# Designing a minibinder against a CheY-like receiver domain

The target was a CheY chemotaxis protein, or CheY-like receiver domain, from Flavobacteriaceae.

Target sequence: MTETTICIIDDDKIYQSLTKKMLLRFHENSNILQFMNGKEALEYFRSKIYQNEHLPRIVLLDINMPVMDGWEFLGKLEELETDFKSIKIHIVSSSIAIADMEKAKGNHNIASYITKPIRLDIIKNLFS

Starting binder: NEDKKEDIIILLEFLIEVFVAAFNLEDIRVINKGDGNYSVEIIPKKKLSKKEYKKLSKKFKKMLIRYLVQNGYPVEVVLEGENFVILKPAREED

Predicted starting complex, target first:
Amino acid sequence: MTETTICIIDDDKIYQSLTKKMLLRFHENSNILQFMNGKEALEYFRSKIYQNEHLPRIVLLDINMPVMDGWEFLGKLEELETDFKSIKIHIVSSSIAIADMEKAKGNHNIASYITKPIRLDIIKNLFS
Amino acid sequence: NEDKKEDIIILLEFLIEVFVAAFNLEDIRVINKGDGNYSVEIIPKKKLSKKEYKKLSKKFKKMLIRYLVQNGYPVEVVLEGENFVILKPAREED
């Protein structure tokens, strides 16, 4: 039995805890990987890519984070690996700015733009 | 329907659990007042200053209301006290 890894990259401890509880409630066999900023997440992905190891299947990526924001993380990740077909990257943001939504639309590596707070039906259907 | 109602109960339970743990609270009580309104009260383990209560209450109320609205249960604030809020279901747009 292979566990699916879901990565949460978000600096808000409350959202981190709540999202993890919701994910485990509806996807109980998932491995939940959590990072509080883009830099720590990037170091993890860089290491996995270097070692030719499996990457998380799903990434829930916040935009506004300290140290390294979500756009910077995505840009640097794209420099390391250009084929993200095995990874579903979802932006999860409080921003309703059209510029952020258009930027996400223009990036083929982004599966969707989700406005915080993430709805339960989205969590339930995350692997669909 | 029943599935949607169960989901909102689960969300509320998780939100309470997360806040109680994160802020070392005794409880967060949600009471149906019987007139369609709900009282939400934060119960700390030890006395907080008025300013501390207000900050915590504001954060929880904002998050609760946003989650309810986002999941199809719009509410509005009827009354806001120092450590409680009374919420009313809002009508769908006419």
């Amino acid at each position: 039995m292979t566990e699916t890894t879901i990565c949460i990259i978000d600096d808000d401890k409350i959202y981190q805890s709540l999202t993890k509880k919701m994910l485990l409630r509806f996807h109980e066999n998932s491995n939940i990987l959590q990072f509080m900023n883009g830099k720590e997440a990037l170091e993890y992905f860089r290491s996995k890519i270097y070692q030719n190891e499996h990457l998380p299947r799903i990434v829930l990526l916040d935009i506004n984070m300290p140290v390294m924001d979500g756009w910077e993380f995505l840009g640097k990740l794209e420099e390391l690996e250009t084929d993200f077909k095995s990874i579903k990257i979802h932006i999860v943001s409080s921003s309703i700015a059209i510029a952020d939504m258009e930027k996400a639309k223009g990036n083929h590596n982004i599966a969707s733009y989700i406005t915080k707070p993430i709805r339960l039906d989205i969590i339930k259907n995350l692997f669909s | 329907n029943e599935d949607k109602k169960e989901d909102i109960i689960i969300l509320l339970e998780f939100l309470i659990e997360v806040f109680v743990a994160a802020f070392n609270l005794e409880d967060i009580r949600v009471i149906n007042k019987g007139d369609g309104n709900y009282s939400v009260e934060i119960i700390p383990k030890k006395k907080l200053s008025k300013k501390e209560y207000k900050k915590l209450s504001k954060k929880f109320k904002k998050m609760l209301i946003r989650y309810l609205v986002q999941n199809g249960y719009p509410v509005e604030v009827v009354l806001e006290g120092e450590n409680f809020v009374i919420l009313k279901p809002a009508r769908e747009e006419d």

All structures and effects on binding below were computed, so they are plausible estimates rather than measurements.

## The two binder helices

Candidate 1 carried the binder substitutions F14->K/M63->Y/Y67->W. On the first helix, F14 had lain against target K21, M22 and R25; on the second, M63 had touched target I14 and Y15, and Y67 target L18, M22 and P117. Predicted binding was greatly reduced. The binder could not be placed reliably, perhaps because charge and bulk had entered a largely nonpolar contact.

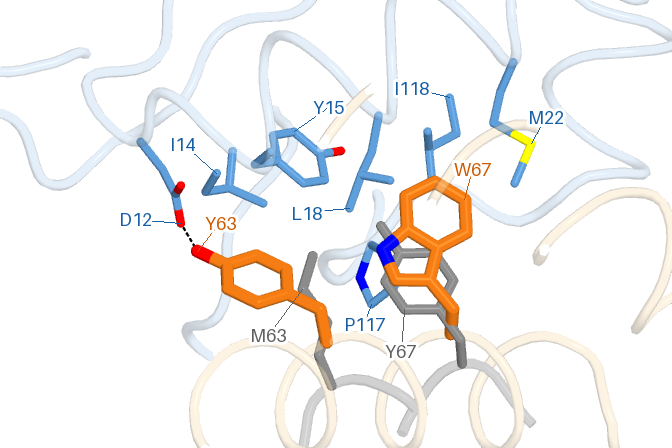
Binder Y67->W/M63->Y, with old side chains gray and new ones orange, near target residues in blue, including Y15, L18 and P117. Throughout, dashed lines are the polar contacts of just the one model drawn; the discussion ignores those that don't recur across predictions.

Candidate 2 introduced L15->N/R29->K. Binder L15 had grazed target L18, while R29, on a strand, had no regular partner. Computed binding went down sharply. No dependable complex emerged, leaving no contacts to explain the loss.

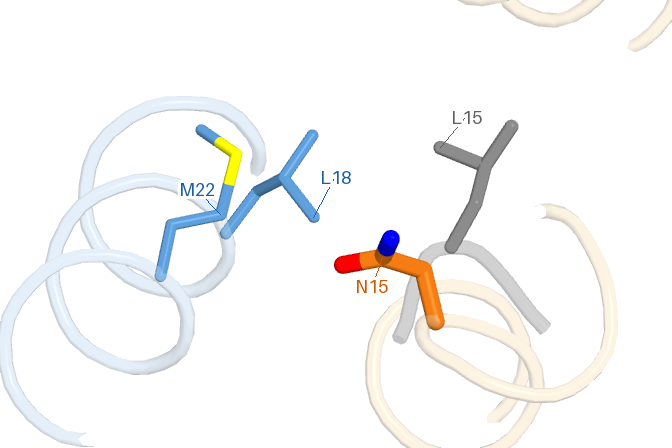
Binder L15->N, overlaid on the earlier pose, near target L18 and M22.

In candidate 3, E6->I/M63->T/R66->W, binder E6 had brushed target R25, M63 had met target I14 and Y15, and R66 had rested against target P117. The predicted effect was strongly negative. The binding arrangement became uncertain, and no single substitution could be blamed.

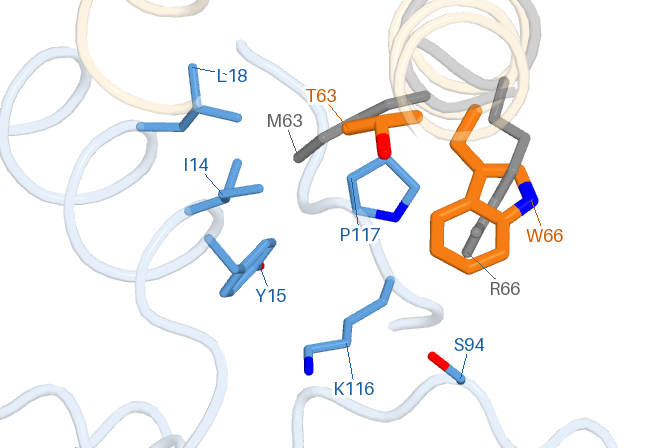
Binder R66->W/M63->T near target I14, Y15 and P117.

Candidate 4 altered the first helix with L15->I/E17->Y/F19->Y. Binder L15 had skimmed target L18, E17 had formed a salt bridge with target K21, and F19 had touched target I14. Together these were predicted to impair binding severely. No reliable placement was found, so any of the three might have been responsible.

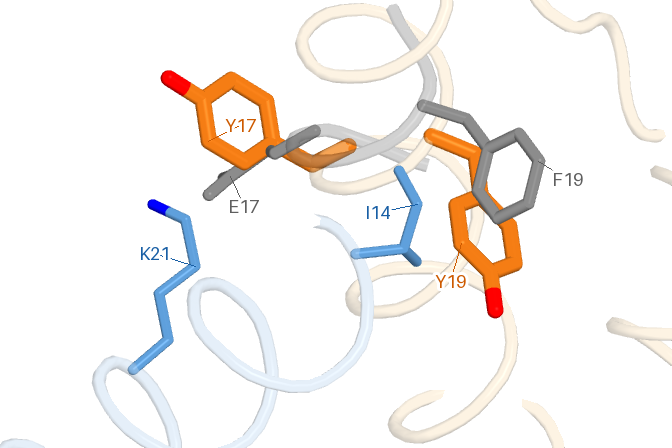
Binder E17->Y/F19->Y, overlaid on the earlier pose, near target I14 and K21.

Candidate 5, F14->Q/M63->V/Y67->F, revisited the positions of candidate 1, which spanned the target from I14 to R25 and reached its P117. Computed binding fell steeply. Of their former target partners, Q14 kept only K21, V63 only Y15, and F67 only P117. Binder L11 gained target M22 while Q70 slipped from target P117, suggesting a net loss of nonpolar coverage. The starting design remained the incumbent, the best so far.

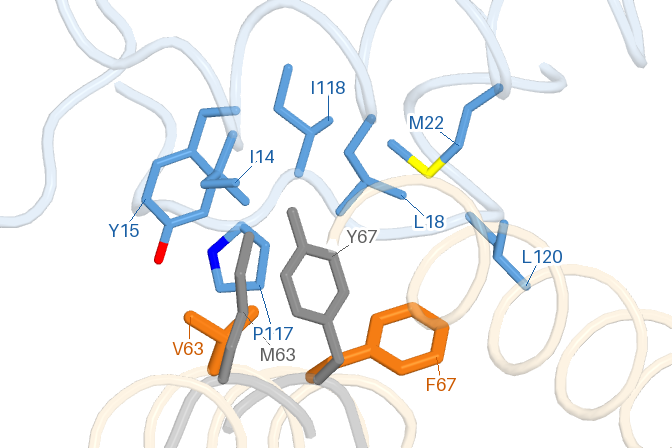
Binder Y67->F/M63->V near target Y15, L18, M22 and P117.

## Behind the contact surface

Candidate 6 combined L12->I in the first helix with V40->F in a strand; neither residue had touched the target consistently. Predicted binding was improved, and this became the incumbent. The new side chains also stayed off the target. Binder A22 replaced F19 and M63 against target I14, and Q70 lost a hydrogen bond to the target T115 backbone. Altered packing within the binder may have adjusted how its helices met the target.

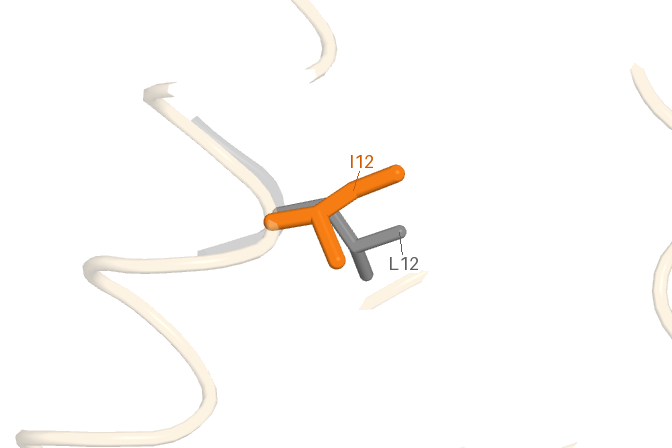
Binder L12->I, with no target residue near enough to be drawn.

## Contacts around target K21, P117 and L120

Candidate 7 added F14->Y/N71->T. Binder F14 had covered target K21, M22 and R25, and N71, on the second helix, had hydrogen-bonded to the target L120 backbone. The pair was expected to reduce affinity greatly. Y14 kept the same partners, whereas T71 touched target P117 and R119 without that bond, and Q70 lost its bond to the target P117 backbone. Threonine may have been too short to replace asparagine, although the tyrosine could also have contributed.

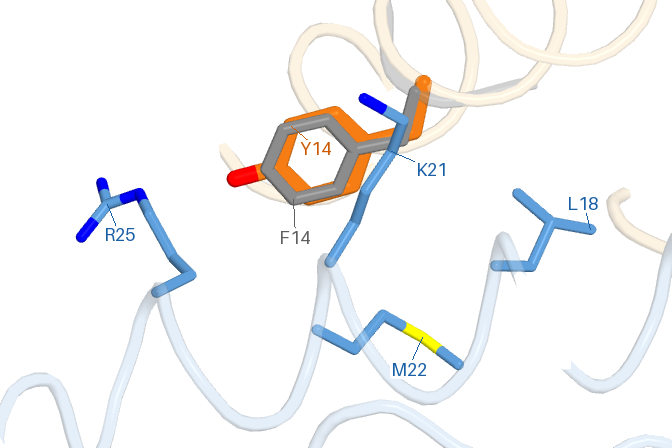
Binder F14->Y near target K21, M22 and R25.

Candidate 8, D7->E/E17->Q, changed two acids on the first helix. D7 had touched target L120 and formed a salt bridge with target K124, while E17 had paired with target K21. Predicted binding dropped markedly. The binder shifted, with E7 pairing with target R25 and Q17 reaching target D12 and I14. The original salt bridges may together have helped hold the helix in register.

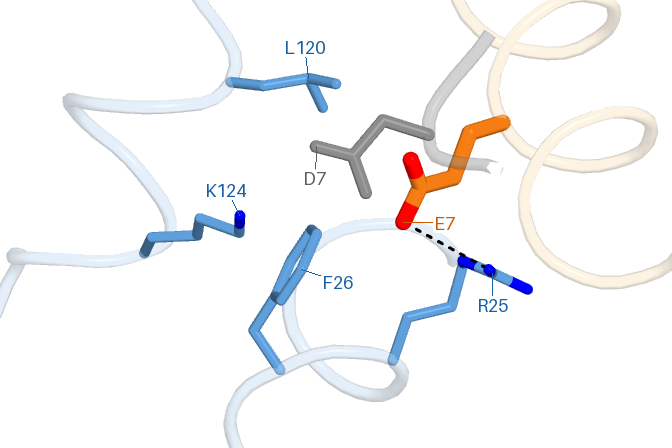
Binder D7->E near target R25, L120 and K124.

In candidate 9, L15->Y/N71->F replaced a leucine lying against target L18 and the asparagine bonded to target L120. The predicted effect was heavily negative, with no trustworthy complex. Phenylalanine cannot supply a side-chain hydrogen bond, and the two rings may have crowded the interface.

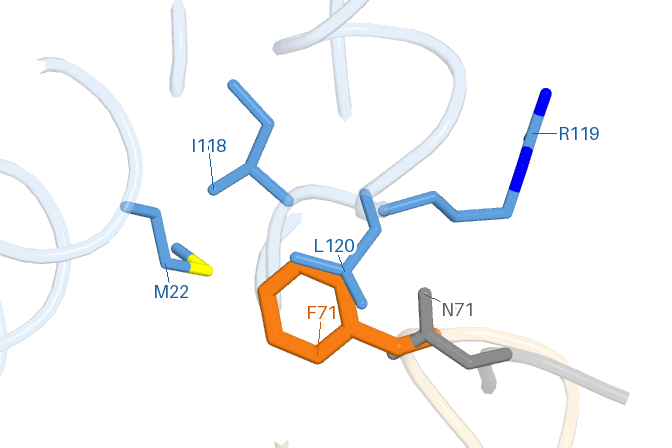
Binder N71->F, overlaid on the earlier pose, near target R119 and L120.

## The face against target M22 and R25

Candidate 10 carried I10->V/F14->L. Binder I10 had touched target R25, and F14 target K21, M22 and R25. Predicted binding was essentially unchanged, so the incumbent stayed. V10 kept its contact and L14 lost only target R25, while M63 regained target I14 and Q70 its bond to target T115. An aromatic ring at binder position 14 appeared dispensable.

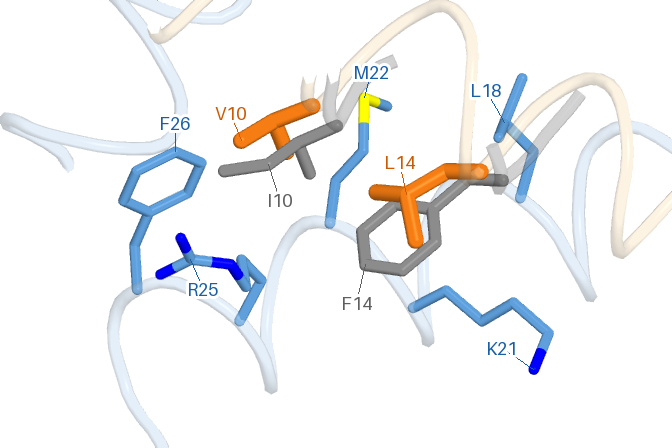
Binder F14->L/I10->V near target K21, M22 and R25.

Candidate 11 introduced E13->K/F14->I/R29->K. Of these binder residues, only F14 had steady partners, again target K21, M22 and R25. Computed binding went up, and all three substitutions were carried forward. Binder I14 met target L18, K21 and M22, while neither lysine made a lasting contact. On the second helix, R66 bonded to target S94, Q70 bonded to target T115, and N71 touched target R119. Isoleucine may have fitted the nonpolar patch better, but its effect could not be separated from that of the lysines.

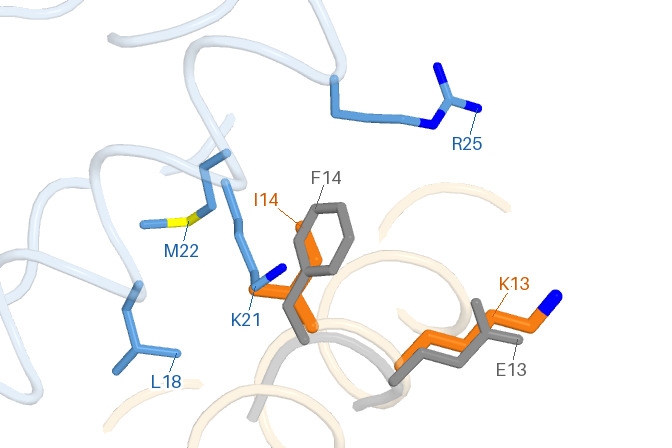
Binder F14->I/E13->K near target L18, K21 and M22.

## The target loop around P117

Candidate 12 was E17->H/Q70->E/N71->F. Binder E17 had paired with target K21, Q70 had bonded to the backbone of target T115 and P117, and N71 had engaged target R119 and L120. The set was predicted to impair binding greatly, and the binder's position became uncertain. Losing the asparagine's hydrogen bond was one plausible cause; placing an acid near backbone carbonyls was another.

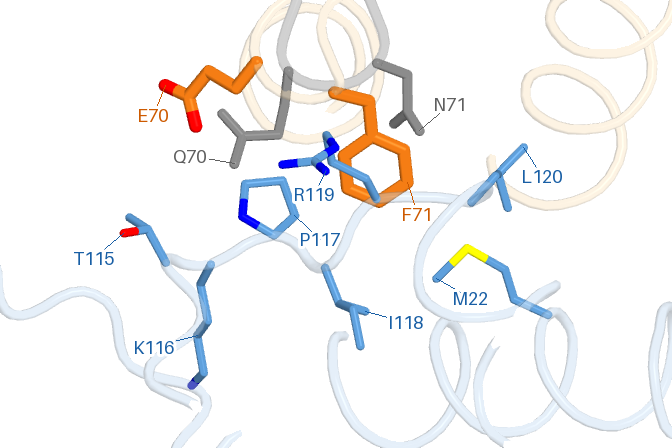
Binder N71->F/Q70->E, overlaid on the earlier pose, near target T115, P117 and L120.

In candidate 13, R66->F/Y67->F, both original residues had touched target P117; R66 had also bonded to target S94, and Y67 had met target L18. Predicted binding was reduced. Both phenylalanines still reached target P117, and F67 added target M22, but the bond to target S94 and the backbone bonds made by Q70 disappeared. Extra nonpolar contact, including gains at binder L11 and M63, apparently did not compensate for removing the two polar groups.

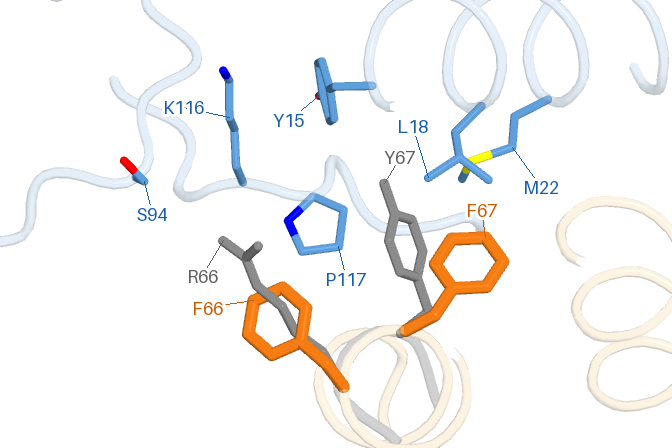
Binder Y67->F/R66->F near target L18, M22, S94 and P117.

Candidate 14 carried Y53->L/Q70->A, both on the second helix. Y53 had no consistent target contact, whereas Q70 had rested on target P117 and bonded to the backbone there and at target T115. The pair was expected to enhance affinity, making this the incumbent. A70 still touched target P117 without either bond, and L53 stayed off the interface. Alanine favors helices and avoids the cost of stripping water from an amide, which may have helped, though L53 could have acted through the fold.

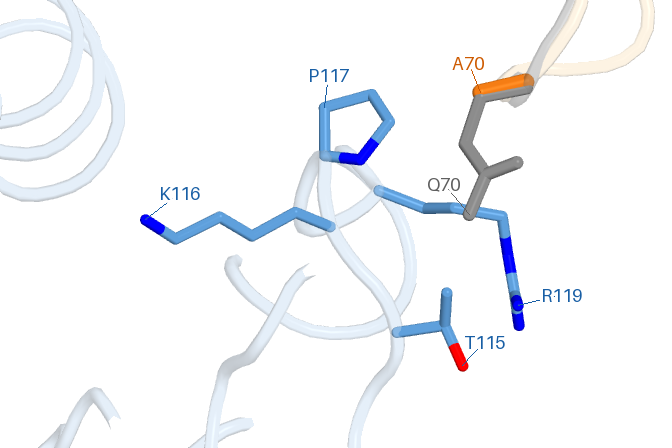
Binder Q70->A near target T115, P117 and R119.

## Along the target helix from I14 to F26

Candidate 15, L15->M/E17->Q, replaced the leucine against target L18 and the glutamate paired with target K21. Computed binding held about level, and neither substitution was kept. M15 only grazed target L18, and Q17 lay against target K21 without a salt bridge. New nonpolar contacts from binder L11, I14 and V18 may have offset these losses.

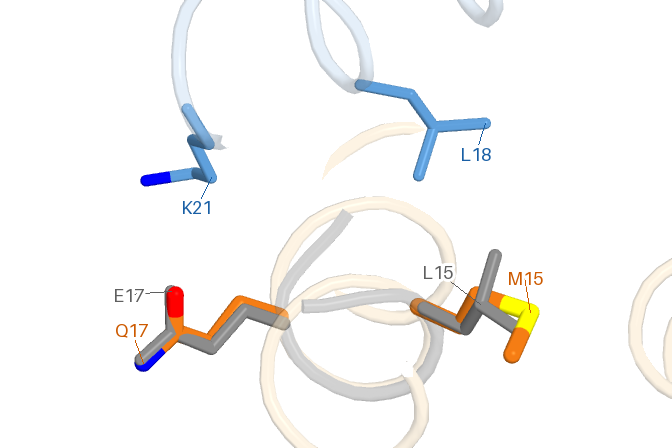
Binder E17->Q/L15->M near target L18 and K21.

Candidate 16 introduced L15->N/A22->E/R66->E, at residues that had touched target L18, I14 and P117, respectively. The predicted effect was roughly neutral, leaving the incumbent in place. E22 retained its contact, while N15 and E66 merely brushed their partners. Binder L11, I14 and V18 again gained contacts, possibly compensating.

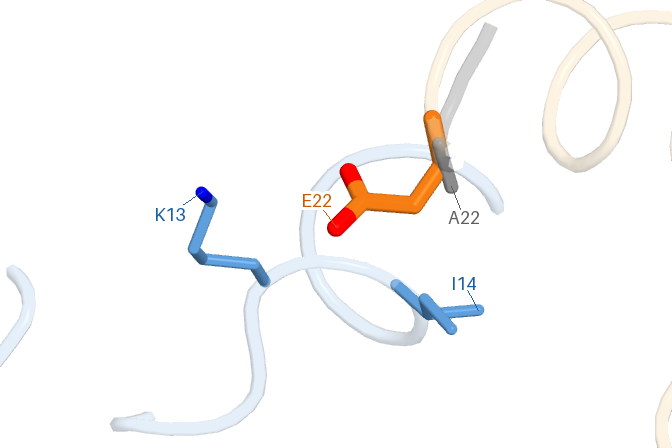
Binder A22->E near target K13 and I14.

In candidate 17, I10->L/E93->Q, binder I10 had lain against target R25 and F26, while E93 sat in a loop without a steady partner. Predicted binding was about the same, and the incumbent stood. L10 kept both contacts, suggesting that either aliphatic shape suited this site.

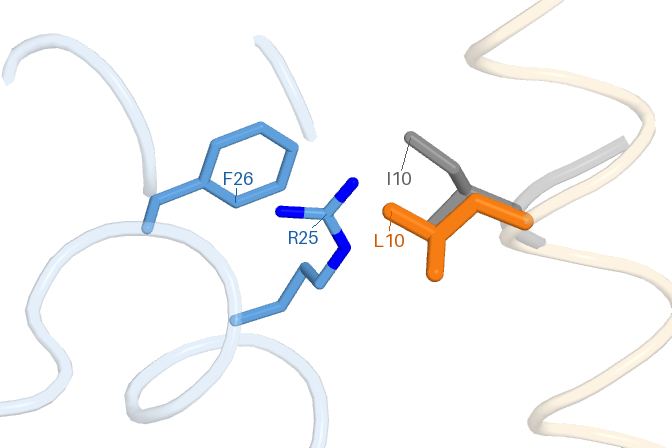
Binder I10->L near target R25 and F26.

Candidate 18 combined I14->F/L15->N/R66->E. Binder I14 had touched target K21 and M22, L15 target L18, and R66 target P117. Expected affinity was effectively unchanged. F14 additionally reached target R25, N15 stayed against target L18, and E66 made only glancing contact. Since N15 was tolerated here and in candidate 16, the loss in candidate 2 probably depended on the surrounding sequence.

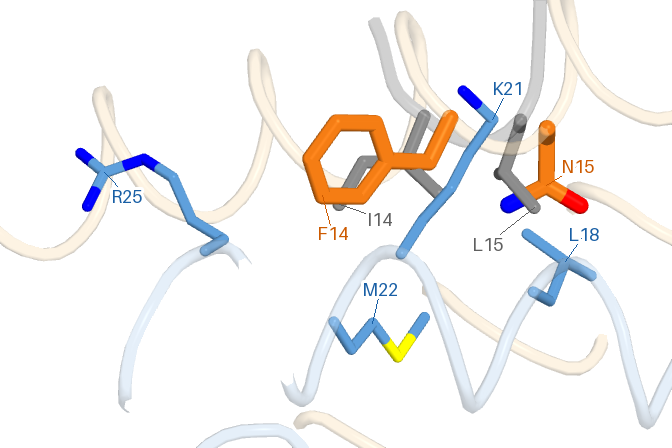
Binder I14->F/L15->N near target L18, K21, M22 and R25.

## The whole interface

Candidate 14 was the best overall, with predicted binding greatly improved over the start. It carried L12->I/E13->K/F14->I/R29->K/V40->F/Y53->L/Q70->A.

Final binder: NEDKKEDIIILIKILIEVFVAAFNLEDIKVINKGDGNYSFEIIPKKKLSKKELKKLSKKFKKMLIRYLVANGYPVEVVLEGENFVILKPAREED

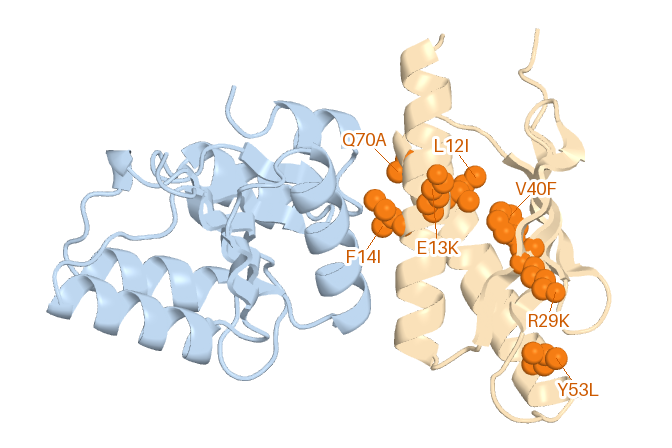
The final complex, with the target pale blue, the binder pale orange and side chains that differ from the start as orange spheres.

The predictions favored a nonpolar face on the binder's first helix, formed by I10, I14, L15, V18, A22 and F23, against the target helix from I14 to F26. Position 10 accepted isoleucine, leucine or valine, and position 14 isoleucine, leucine or phenylalanine. Around this face, binder E6, D7 and E17 paired with target R25, K124 and K21, respectively, although glutamine could serve at 17.

On the second helix, the predictions favored tyrosine at 67, spanning target Y15, L18 and P117, and asparagine at 71, bonded to the target L120 backbone. Alanine sufficed at 70. Once the other gains were in place, binder positions 15, 22 and 66 tolerated polar replacements.

The changes to avoid were replacing binder D7, M63, Y67 or N71, and putting lysine or glutamine at 14. Every candidate that did so had lower predicted binding, though each also carried other substitutions.